# Shaping an antibody against an Aeromonas NlpC/P60 protein

The target was an NlpC/P60 domain-containing protein from Aeromonas.

Target sequence, possibly a single domain: MVNCDDLIGTRFEYGGRTPGVALDCYGLLMELYRRAYGISLPDYSSPTSAAEISALMRGQLHLWRPVEDVEPGVVLFMRLGRFTHVAMYLGDDEFIHTSEVTGGVCRERLSNWINRIEGLYRYAAQNPTDHPVCDHQEPSGP

Starting antibody Fv, numbered sequentially along each chain: VH: QITLKESGPTLVKPTQTLTLTCTFSGFSVNTVGLNGSWIRQPPGKALEWLALIDFDDEKANNPSLKSRLTVTKDTSKNQVVLTMTNMDPVDTATYYCARTTLALAFDYWGQGTLVTVSS VL: DIQMTQSPSSLSTSVGDRVTITCRASQGSNNNLAWYQQKPGKAPKLLIYEVNNLQSGVASRFSGSGSGTDFTFTISSLQPEDVATYFCQQFLNNTFTFGQGTKLEIK

Computed backbone of the complex, before any changes:
């Protein structure tokens, strides 16, 4: 199990690529892929707006393979207003993401966002049966 | 308390340019994830969306009104401004400003201003 | 050209009745559909967003359903204050489009 609880609360910043300091939605995805699959996703430019992130995501879509089922580790392409947004499904009706709206990395209920899902993807060079995801167990006690 | 208020002329002549201002209170025009939209309603008719400008100055316009519309934002006054060129009597309507949410819906509206286009 | 067609165009019914209004889109919008109430001389009020989500502060007797191109708005038990015109609204192709409205009256 890959632990991603330490990512929760990392500040949102356009072009952020440093866990624990600042991440944008793609930077979070890069870190999750590194932890979960050992894959270094391409890092492109330093986007400064939601529109730039959207253009980058759509321009990269050819590197991503559509999948049919929502399973742990699947990438959610979704709407955030008029713009494209990315998140990772963790299982148990939870996904992890970050945006300027949330201000930082957080978990959300997929069922509350189901009407915003535009597609389900895995990275094309990824093994089709890989299912590793961040550890999302509840902390023990007190 | 969130409010939006339209201001501008209520009577314009055909061919003139209409300029309407929406003043926001209770939130910033730069609030992340929100944008300002203009919507009109001719008397007794359906609502028609005109244009939007979002928090990072990206814009969209109703394609049927093409180059007649310009939307701008004045952050210092917390305002969104609509400019509509070449006004015609068929443009007579109540003009609303509204806030557009990430859910692609309009959660707060101004009270509207009736603009009459006649010679 | 995207069009939203509501049915019926008007409806007269009694307090306590169930009210159903439908909205058909000429093209599907991936669940970008909202419902509004407009009383005479007033701006519209958002009731339902993204097909079936109740806006904060809106009474639970209002609900929405549907998918693809066919959507339904329901008032489970009509109240006197619900007399108004109701509109659907879609977002598709970077454009917002409204239905023509359904006028609801109490007989």
């Amino acid at each position: 199990m890959v632990n991603c609880d330490d990512l929760i609360g990392t500040r949102f910043e356009y072009g952020g690529r440093t866990p624990g300091v600042a991440l944008d939605c793609y930077g979070l995805l890069m870190e999750l892929y590194r932890r979960a699959y050992g894959i270094s996703l391409p890092d492109y430019s330093s986007p400064t707006s939601a529109a730039e992130i959207s253009a980058l995501m759509r321009g990269q879509l050819h590197l991503w393979r559509p999948v049919e089922d929502v399973e742990p580790g699947v990438v959610l392409f979704m709407r955030l207003g008029r713009f494209t947004h990315v998140a990772m499904y963790l299982g148990d009706d939870e996904f992890i993401h970050t945006s300027e709206v949330t201000g930082g990395v957080c978990r959300e209920r997929l069922s509350n966002w189901i009407n915003r899902i535009e597609g389900l993807y895995r990275y094309a060079a990824q093994n089709p049966t890989d299912h590793p995801v961040c550890d999302h167990q509840e902390p023990s006690g007190p | 308390q969130i409010t939006l208020k339209e201001s501008g002329p209520t009577l314009v002549k055909p061919t003139q340019t209409l300029t309407l201002t929406c003043t926001f209170s209770g939130f910033s025009v730069n609030t992340v994830g929100l944008n300002g939209s203009w919507i009109r309603q001719p008397p007794g008719k359906a609502l028609e969306w005109l244009a939007l400008i979002d928090f990072d100055d990206e814009k969209a316009n109703n394609p049927s009104l093409k180059s007649r519309l310009t939307v701008t934002k004045d952050t210092s006054k917390n305002q969104v401004v609509l400019t509509m060129t070449n006004m015609d009597p068929v443009d007579t309507a109540t003009y609303y400003c509204a806030r557009t949410t990430l859910a692609l819906a309009f959660d707060y509206w101004g009270q509207g201003t009736l603009v009459t286009v006649s010679s | 050209d995207i069009q939203m067609t509501q049915s019926p165009s008007s409806l007269s019914t009694s307090v306590g009745d169930r009210v159903t209004i439908t909205c058909r889109a000429s093209q599907g919008s991936n669940n970008n559909l909202a419902w509004y109430q407009q009383k005479p001389g007033k701006a519209p009020k958002l009731l339902i967003y993204e097909v079936n989500n109740l806006q904060s502060g809106v009474a639970s007797r209002f609900s929405g359903s549907g998918s693809g191109t066919d959507f339904t708005f329901t008032i489970s038990s009509l109240q006197p204050e619900d007399v108004a015109t109701y509109f659907c609204q879609q977002f598709l192709n970077n454009t917002f489009t409204f239905g023509q409205g359904t006028k609801l009256e109490i007989k």

Every structure and binding effect described here was predicted by a model, and none was measured in an experiment.

## The heavy chain's second loop

The first round swapped H:Asp56 to Leu in CDR-H2 (H: and L: mark the antibody's heavy and light chains, and target residues have no prefix). The aspartate only grazed the target's Ser49 and Ala50. Judged against the starting design, the predicted effect was a reduction in binding. The model could not place the variant reliably, so there were no new contacts to explain the drop. The start remained the parent, the best design so far and the base for the next swap.

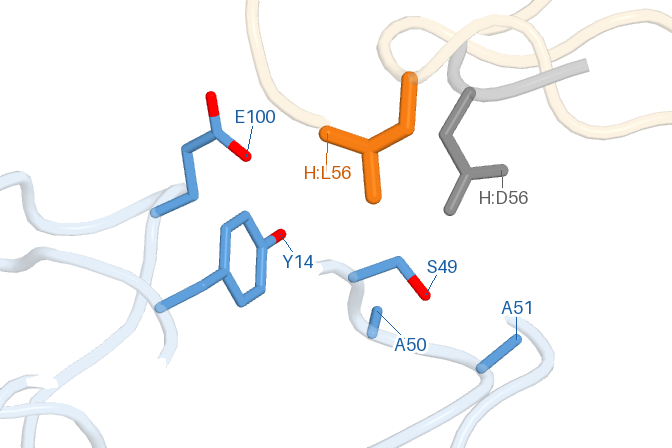
H:Asp56 to Leu, with the old side chain in gray, the new one in orange, and target residues Tyr14, Ser49, Ala50, Ala51 and Glu100 in blue. Here and below, any dashes link polar atoms that lie close in one sampled model; the text follows the consensus of the predictions, so the two can differ.

Round two changed H:Glu58 to Ala, trimming a side chain that rested against Ala51. Predicted affinity came out flat, and the parent stayed. The alanine gave up that contact and merely brushed Arg82, which suggested that the packing on Ala51 had contributed little.

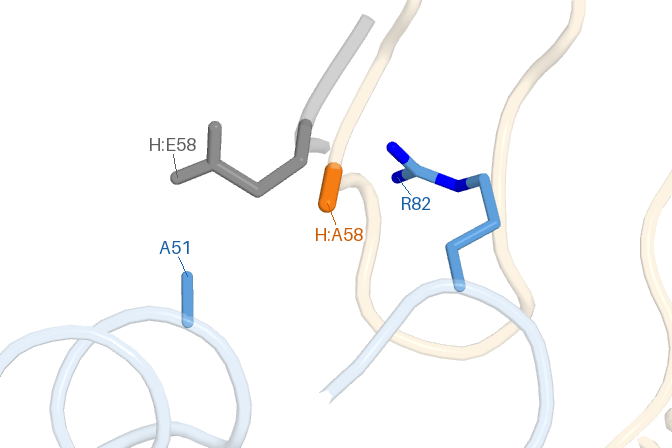
H:Glu58 to Ala, with target residues Ala51 and Arg82.

## CDR-H3 beside Gly81

Round three swapped H:Leu102 to Pro. The leucine lay against Leu80, Gly81 and Val101, and its backbone formed a hydrogen bond with the backbone of Gly81. The model expected binding to fall sharply, and the swap was dropped. No dependable bound structure emerged. Proline restricts the backbone and has no amide hydrogen to donate, so it may have disrupted the loop's shape as well as its packing.

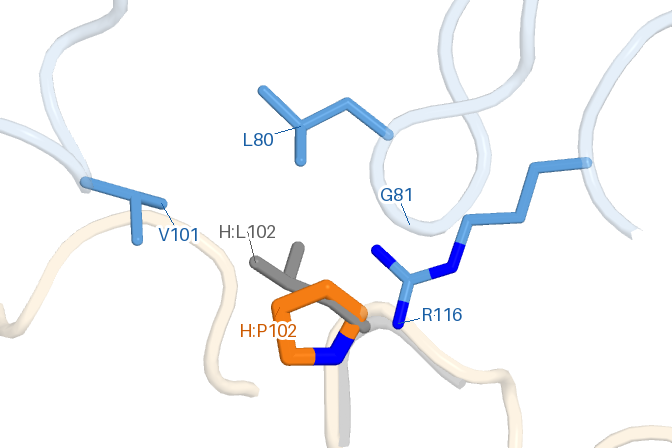
H:Leu102 to Pro, with target residues Leu80, Gly81, Val101 and Arg116.

Round four changed the same residue, H:Leu102, to Arg. The prediction was impaired binding, and the leucine stayed. Again the pose was uncertain. A long, positively charged side chain was probably a poor match for the nonpolar Leu80 and Val101, particularly on a surface already rich in arginine.

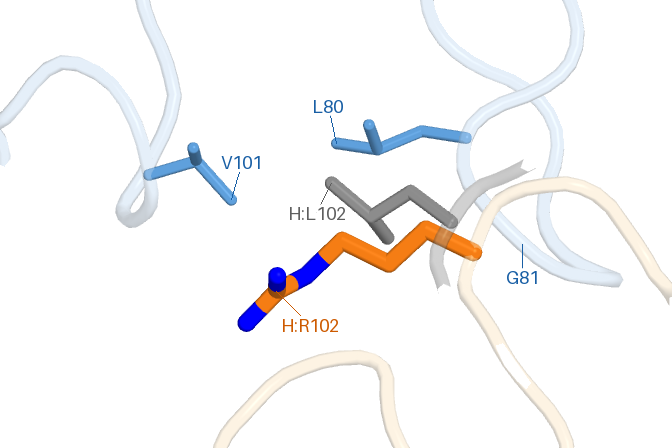
H:Leu102 to Arg, with target residues Leu80, Gly81 and Val101.

## The heavy chain's first and second loops

Round five swapped H:Asp56 to Glu, lengthening the side chain that skimmed Ser49 and Ala50 while keeping its charge. In the model, this variant looked like a better binder than the parent, and it became the new parent.

The glutamate packed against Tyr14 and formed a hydrogen bond with it, although it also sat near the like-charged Glu100. The extra reach to Tyr14 apparently outweighed any repulsion. Leucine, tried here earlier, could not have offered that side-chain hydrogen bond.

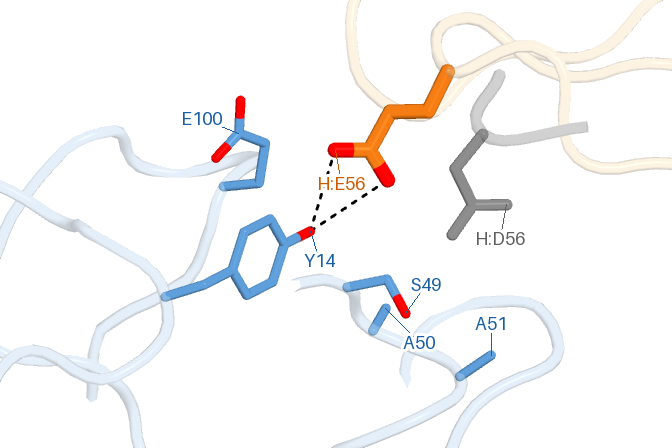
H:Asp56 to Glu, with target residues Tyr14, Ser49, Ala50, Ala51 and Glu100.

Round six moved to CDR-H1 and changed H:Gly33 to Val. The glycine made only faint contact with Val101. With valine, the antibody was expected to bind far less tightly, so glycine was kept. The model found no convincing pose. A branched side chain may have had no room here, or the loop may have needed a backbone shape that glycine adopts more easily.

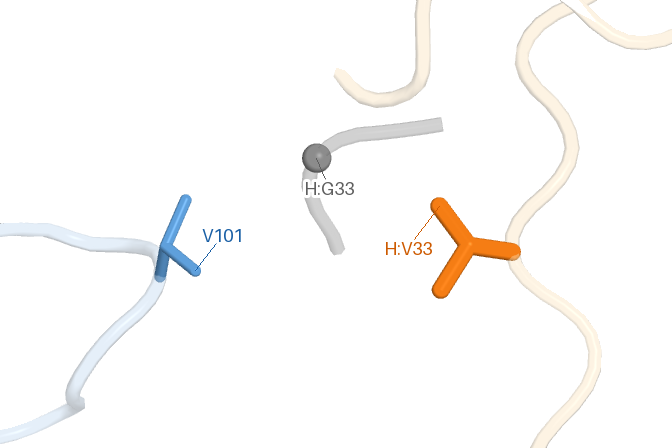
H:Gly33 to Val near the target's Val101, with the variant laid onto the parent's pose.

Round seven swapped H:Asn35 to Glu, at a position just within reach of Arg82. The predicted effect on binding was an improvement over the parent, and the swap was carried forward alongside H:Glu56.

The glutamate pressed against Arg82 and formed a salt bridge with it, while L:Asn94 lost its hydrogen bond to the same arginine. Exchanging a neutral partner for an oppositely charged one was the likely source of the gain, even though Arg82 had been paired with H:Asp54 from the start.

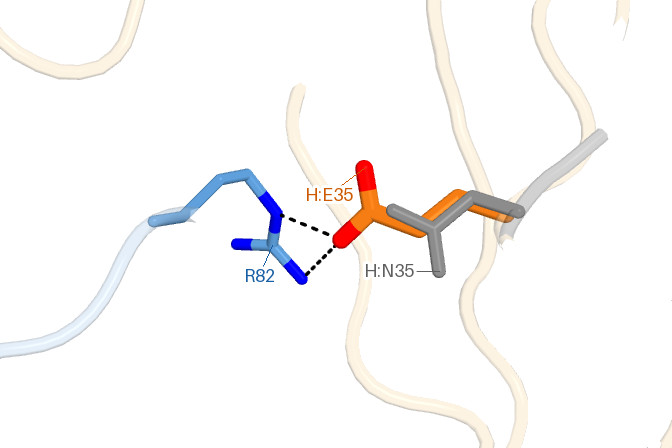
H:Asn35 to Glu, with the target's Arg82.

## Around Arg79, Leu80 and Arg116

Round eight changed H:Leu102 to Val. In this parent the leucine still packed against Leu80, Gly81 and Val101, though without its earlier backbone hydrogen bond. Computed affinity stayed level, and leucine was retained.

Valine kept the contacts with Leu80 and Gly81, lost Val101 and restored the backbone bond to Gly81. Nearby, Arg79 gained a backbone hydrogen bond with L:Asn31 but lost its packing with H:Leu104 and its salt bridge with L:Glu50. These shifts seemed to cancel, making a smaller hydrophobic residue an acceptable substitute.

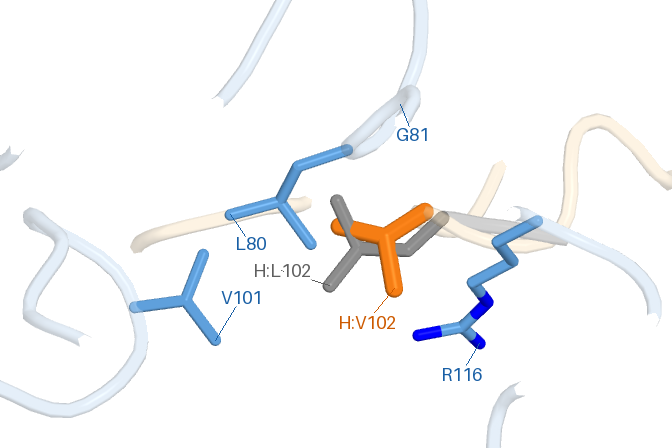
H:Leu102 to Val, with target residues Leu80, Gly81, Val101 and Arg116.

Round nine swapped L:Glu50 to Lys in CDR-L2. The glutamate formed salt bridges with Arg79 and Arg116, leaned on Arg116 and shared a backbone hydrogen bond with Asn115. The model expected a steep fall in binding, and the parent stood. The variant had no trustworthy pose, but the likely cause was electrostatic: reversing the charge would have turned attraction to those arginines into repulsion.

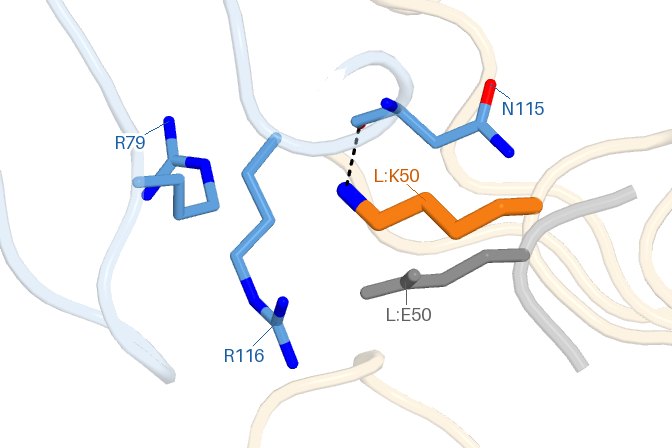
L:Glu50 to Lys, with target residues Arg79, Asn115 and Arg116.

Round ten changed L:Asn32 to Gly in CDR-L1, where the asparagine both packed against Arg79 and hydrogen-bonded to it. The prediction showed essentially unaltered binding, so the swap was not adopted. Glycine retained only a glancing contact with Arg79. The lost bond appeared dispensable, perhaps because the arginine had other partners in the light chain.

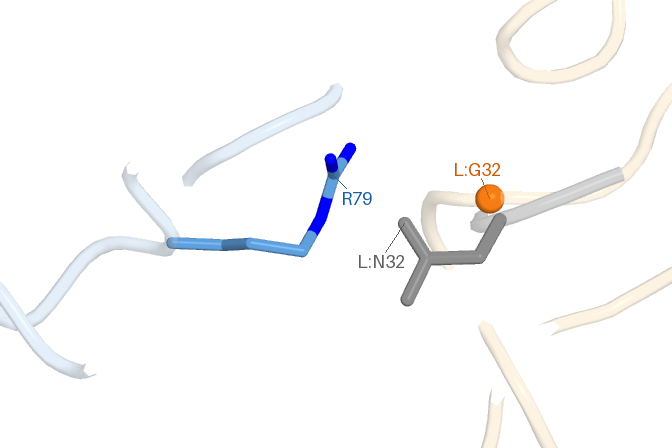
L:Asn32 to Gly, with the target's Arg79.

Round eleven swapped H:Leu102 to Ser, putting a small polar residue where leucine met Leu80, Gly81 and Val101. This variant looked like a worse binder than the parent in the model, and it was set aside.

Serine scarcely reached Gly81 and Arg116, and the salt bridge between L:Glu50 and Arg79 disappeared. Taken with the proline, arginine and valine variants, this suggested that the position needed nonpolar bulk on a backbone free of proline's constraints.

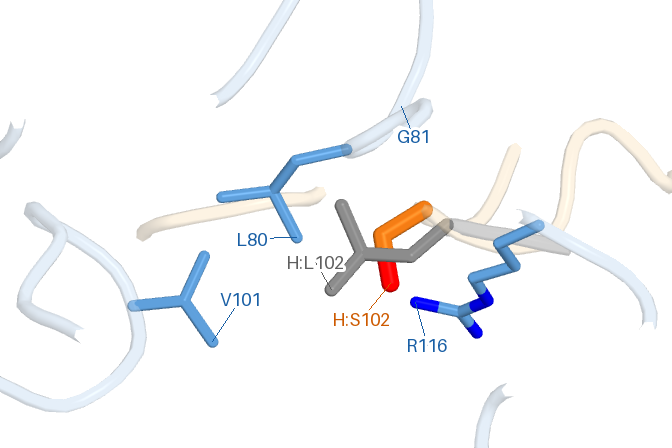
H:Leu102 to Ser, with target residues Leu80, Gly81, Val101 and Arg116.

## CDR-H1 against Arg82 and Val101

Round twelve changed H:Glu35 to Gly, removing the side chain that packed and paired with Arg82. With glycine, the antibody was expected to bind less tightly, and the glutamate stayed. Glycine made no consistent contact with the target, while L:Asn94 recovered its hydrogen bond to Arg82. As in round seven, that bond seemed to be worth less than the glutamate's salt bridge and packing.

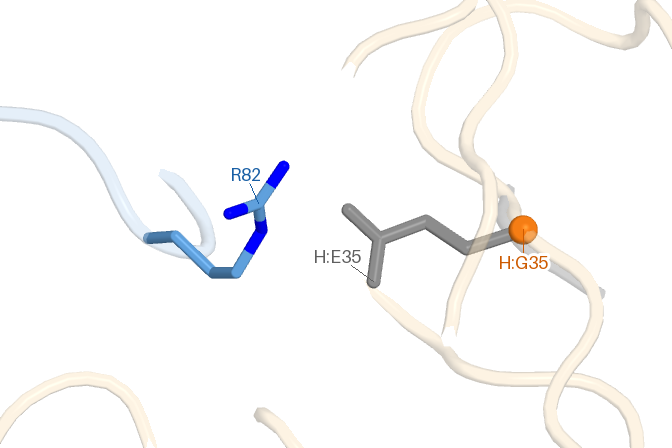
H:Glu35 to Gly, with the target's Arg82.

Round thirteen swapped H:Val32 to Lys. The valine sat against Glu100 and Val101. Relative to the parent, the computed effect was an improvement in binding, and H:Lys32 joined H:Glu35 and H:Glu56 in the new parent.

Lysine kept only the packing with Val101. Elsewhere, Arg79 gained a backbone hydrogen bond with L:Asn31 and lost its contact with H:Leu104. A positive charge in the neighborhood of Glu100 might have helped, but no salt bridge appeared, and the contacts did not clearly explain the gain.

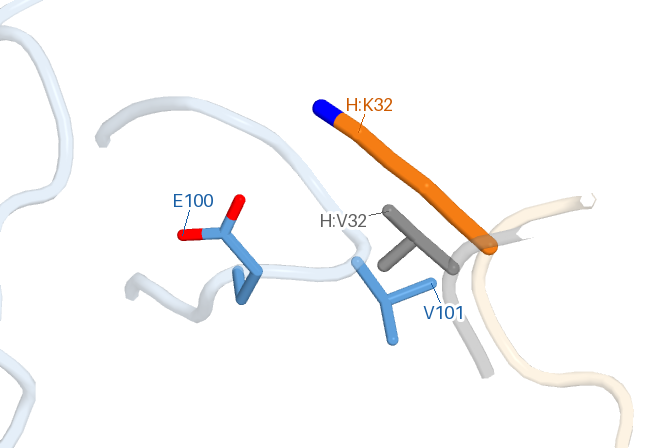
H:Val32 to Lys, with target residues Glu100 and Val101.

## The helix at Asn115

Round fourteen changed L:Asn53 to Ile in CDR-L2, where the asparagine lightly touched Asn115. Predicted affinity was about the same, and the parent was kept. Isoleucine made an equally slight contact with Asn115, so the position probably lay too far toward the rim for its polarity to matter much.

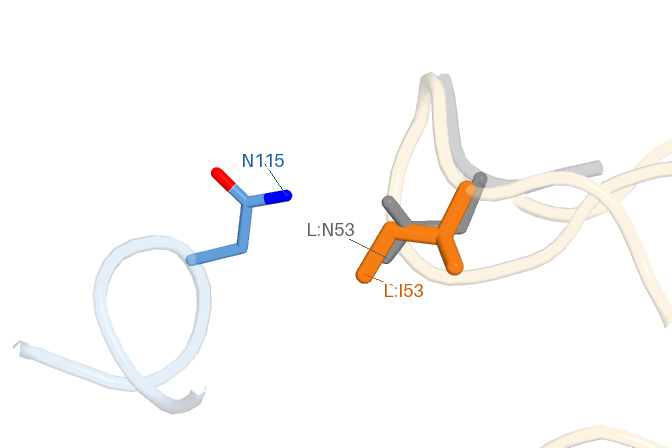
L:Asn53 to Ile, with the target's Asn115.

## The loops carrying Arg82 and Glu100

Round fifteen swapped H:Leu104 to Asp in CDR-H3. The leucine lay across Gly81 and Arg82. The model expected binding to fall, and the swap was discarded.

Aspartate packed only against Gly81. H:Leu102 regained its backbone bond to that glycine, but L:Asn31 lost its packing with Asn115, and L:Asn32 lost its hydrogen bond to Arg79. The new acid formed no salt bridge with Arg82, so it likely sacrificed useful hydrophobic contact while bringing an unpaired charge into the interface.

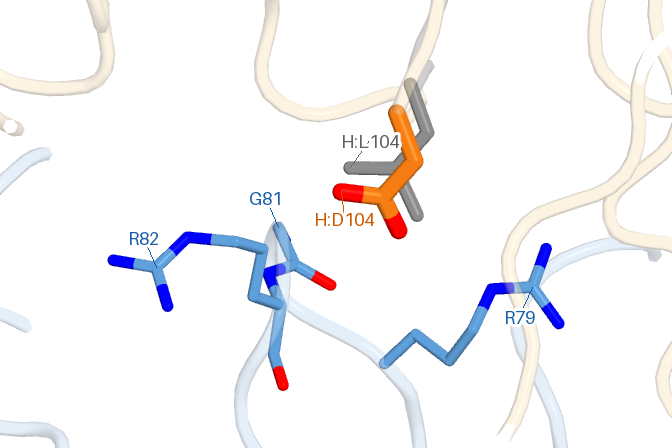
H:Leu104 to Asp, with target residues Arg79, Gly81 and Arg82.

Round sixteen changed H:Lys32 to Trp, replacing the flexible side chain on Val101 with a large aromatic one. The model predicted impaired binding, and lysine stayed.

Tryptophan formed a hydrogen bond with Tyr14 and packed against Leu80, Glu100 and Val101, and H:Leu102 recovered its backbone bond to Gly81. Meanwhile, H:Phe55 shifted from Glu100 to Phe83, and H:Glu56 lost both its packing with Tyr14 and its closeness to Glu100. Disturbing CDR-H2 or losing lysine's charge may have cost more than the ring gained, though the contacts alone did not settle it.

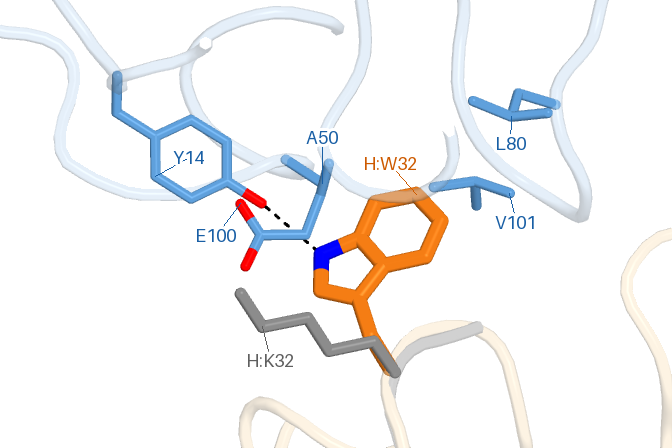
H:Lys32 to Trp, with the parent laid onto the variant's pose beside target residues Tyr14, Ala50, Leu80, Glu100 and Val101.

## The interface as a whole

The best design in the series came from round thirteen and combined H:Val32 to Lys, H:Asn35 to Glu and H:Asp56 to Glu. It was predicted to bind far better than the start, with moderate confidence in the modelled interface.

Its sequence: VH: QITLKESGPTLVKPTQTLTLTCTFSGFSVNTKGLEGSWIRQPPGKALEWLALIDFEDEKANNPSLKSRLTVTKDTSKNQVVLTMTNMDPVDTATYYCARTTLALAFDYWGQGTLVTVSS VL: DIQMTQSPSSLSTSVGDRVTITCRASQGSNNNLAWYQQKPGKAPKLLIYEVNNLQSGVASRFSGSGSGTDFTFTISSLQPEDVATYFCQQFLNNTFTFGQGTKLEIK

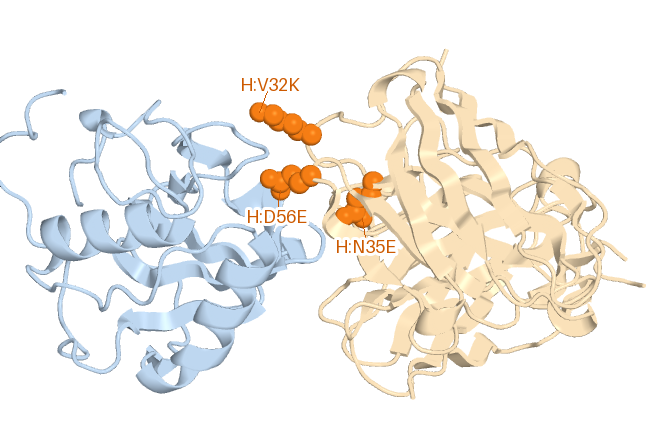
The whole final complex, with the target in pale blue, the antibody in pale orange and the side chains that differ from the start as orange spheres.

The predictions favored acidic side chains placed where they could pair with the target's arginines: H:Glu35 and H:Asp54 at Arg82, and L:Glu50 at Arg79 and Arg116. Around Gly81 they favored hydrophobic packing, with Leu or Val at H:102 and Leu at H:104. They also preferred a glutamate at H:56 that could reach Tyr14, lysine over valine or tryptophan at H:32, and glycine over valine at H:33.

H:Leu52 and L:Phe91 lined Arg82, H:Phe55 met Glu100, and L:Asn30, L:Asn31 and L:Asn52 supplied hydrogen bonds around Arg79 and Asn115, but none of these was varied. H:58, L:32 and L:53 each tolerated the one swap tried.

The changes to avoid, according to the predictions, were above all a positive charge at L:50, proline at H:102 and a branched side chain at H:33. The model also disfavored polar or charged replacements for the CDR-H3 leucines, and giving up the acid at H:35 or H:56.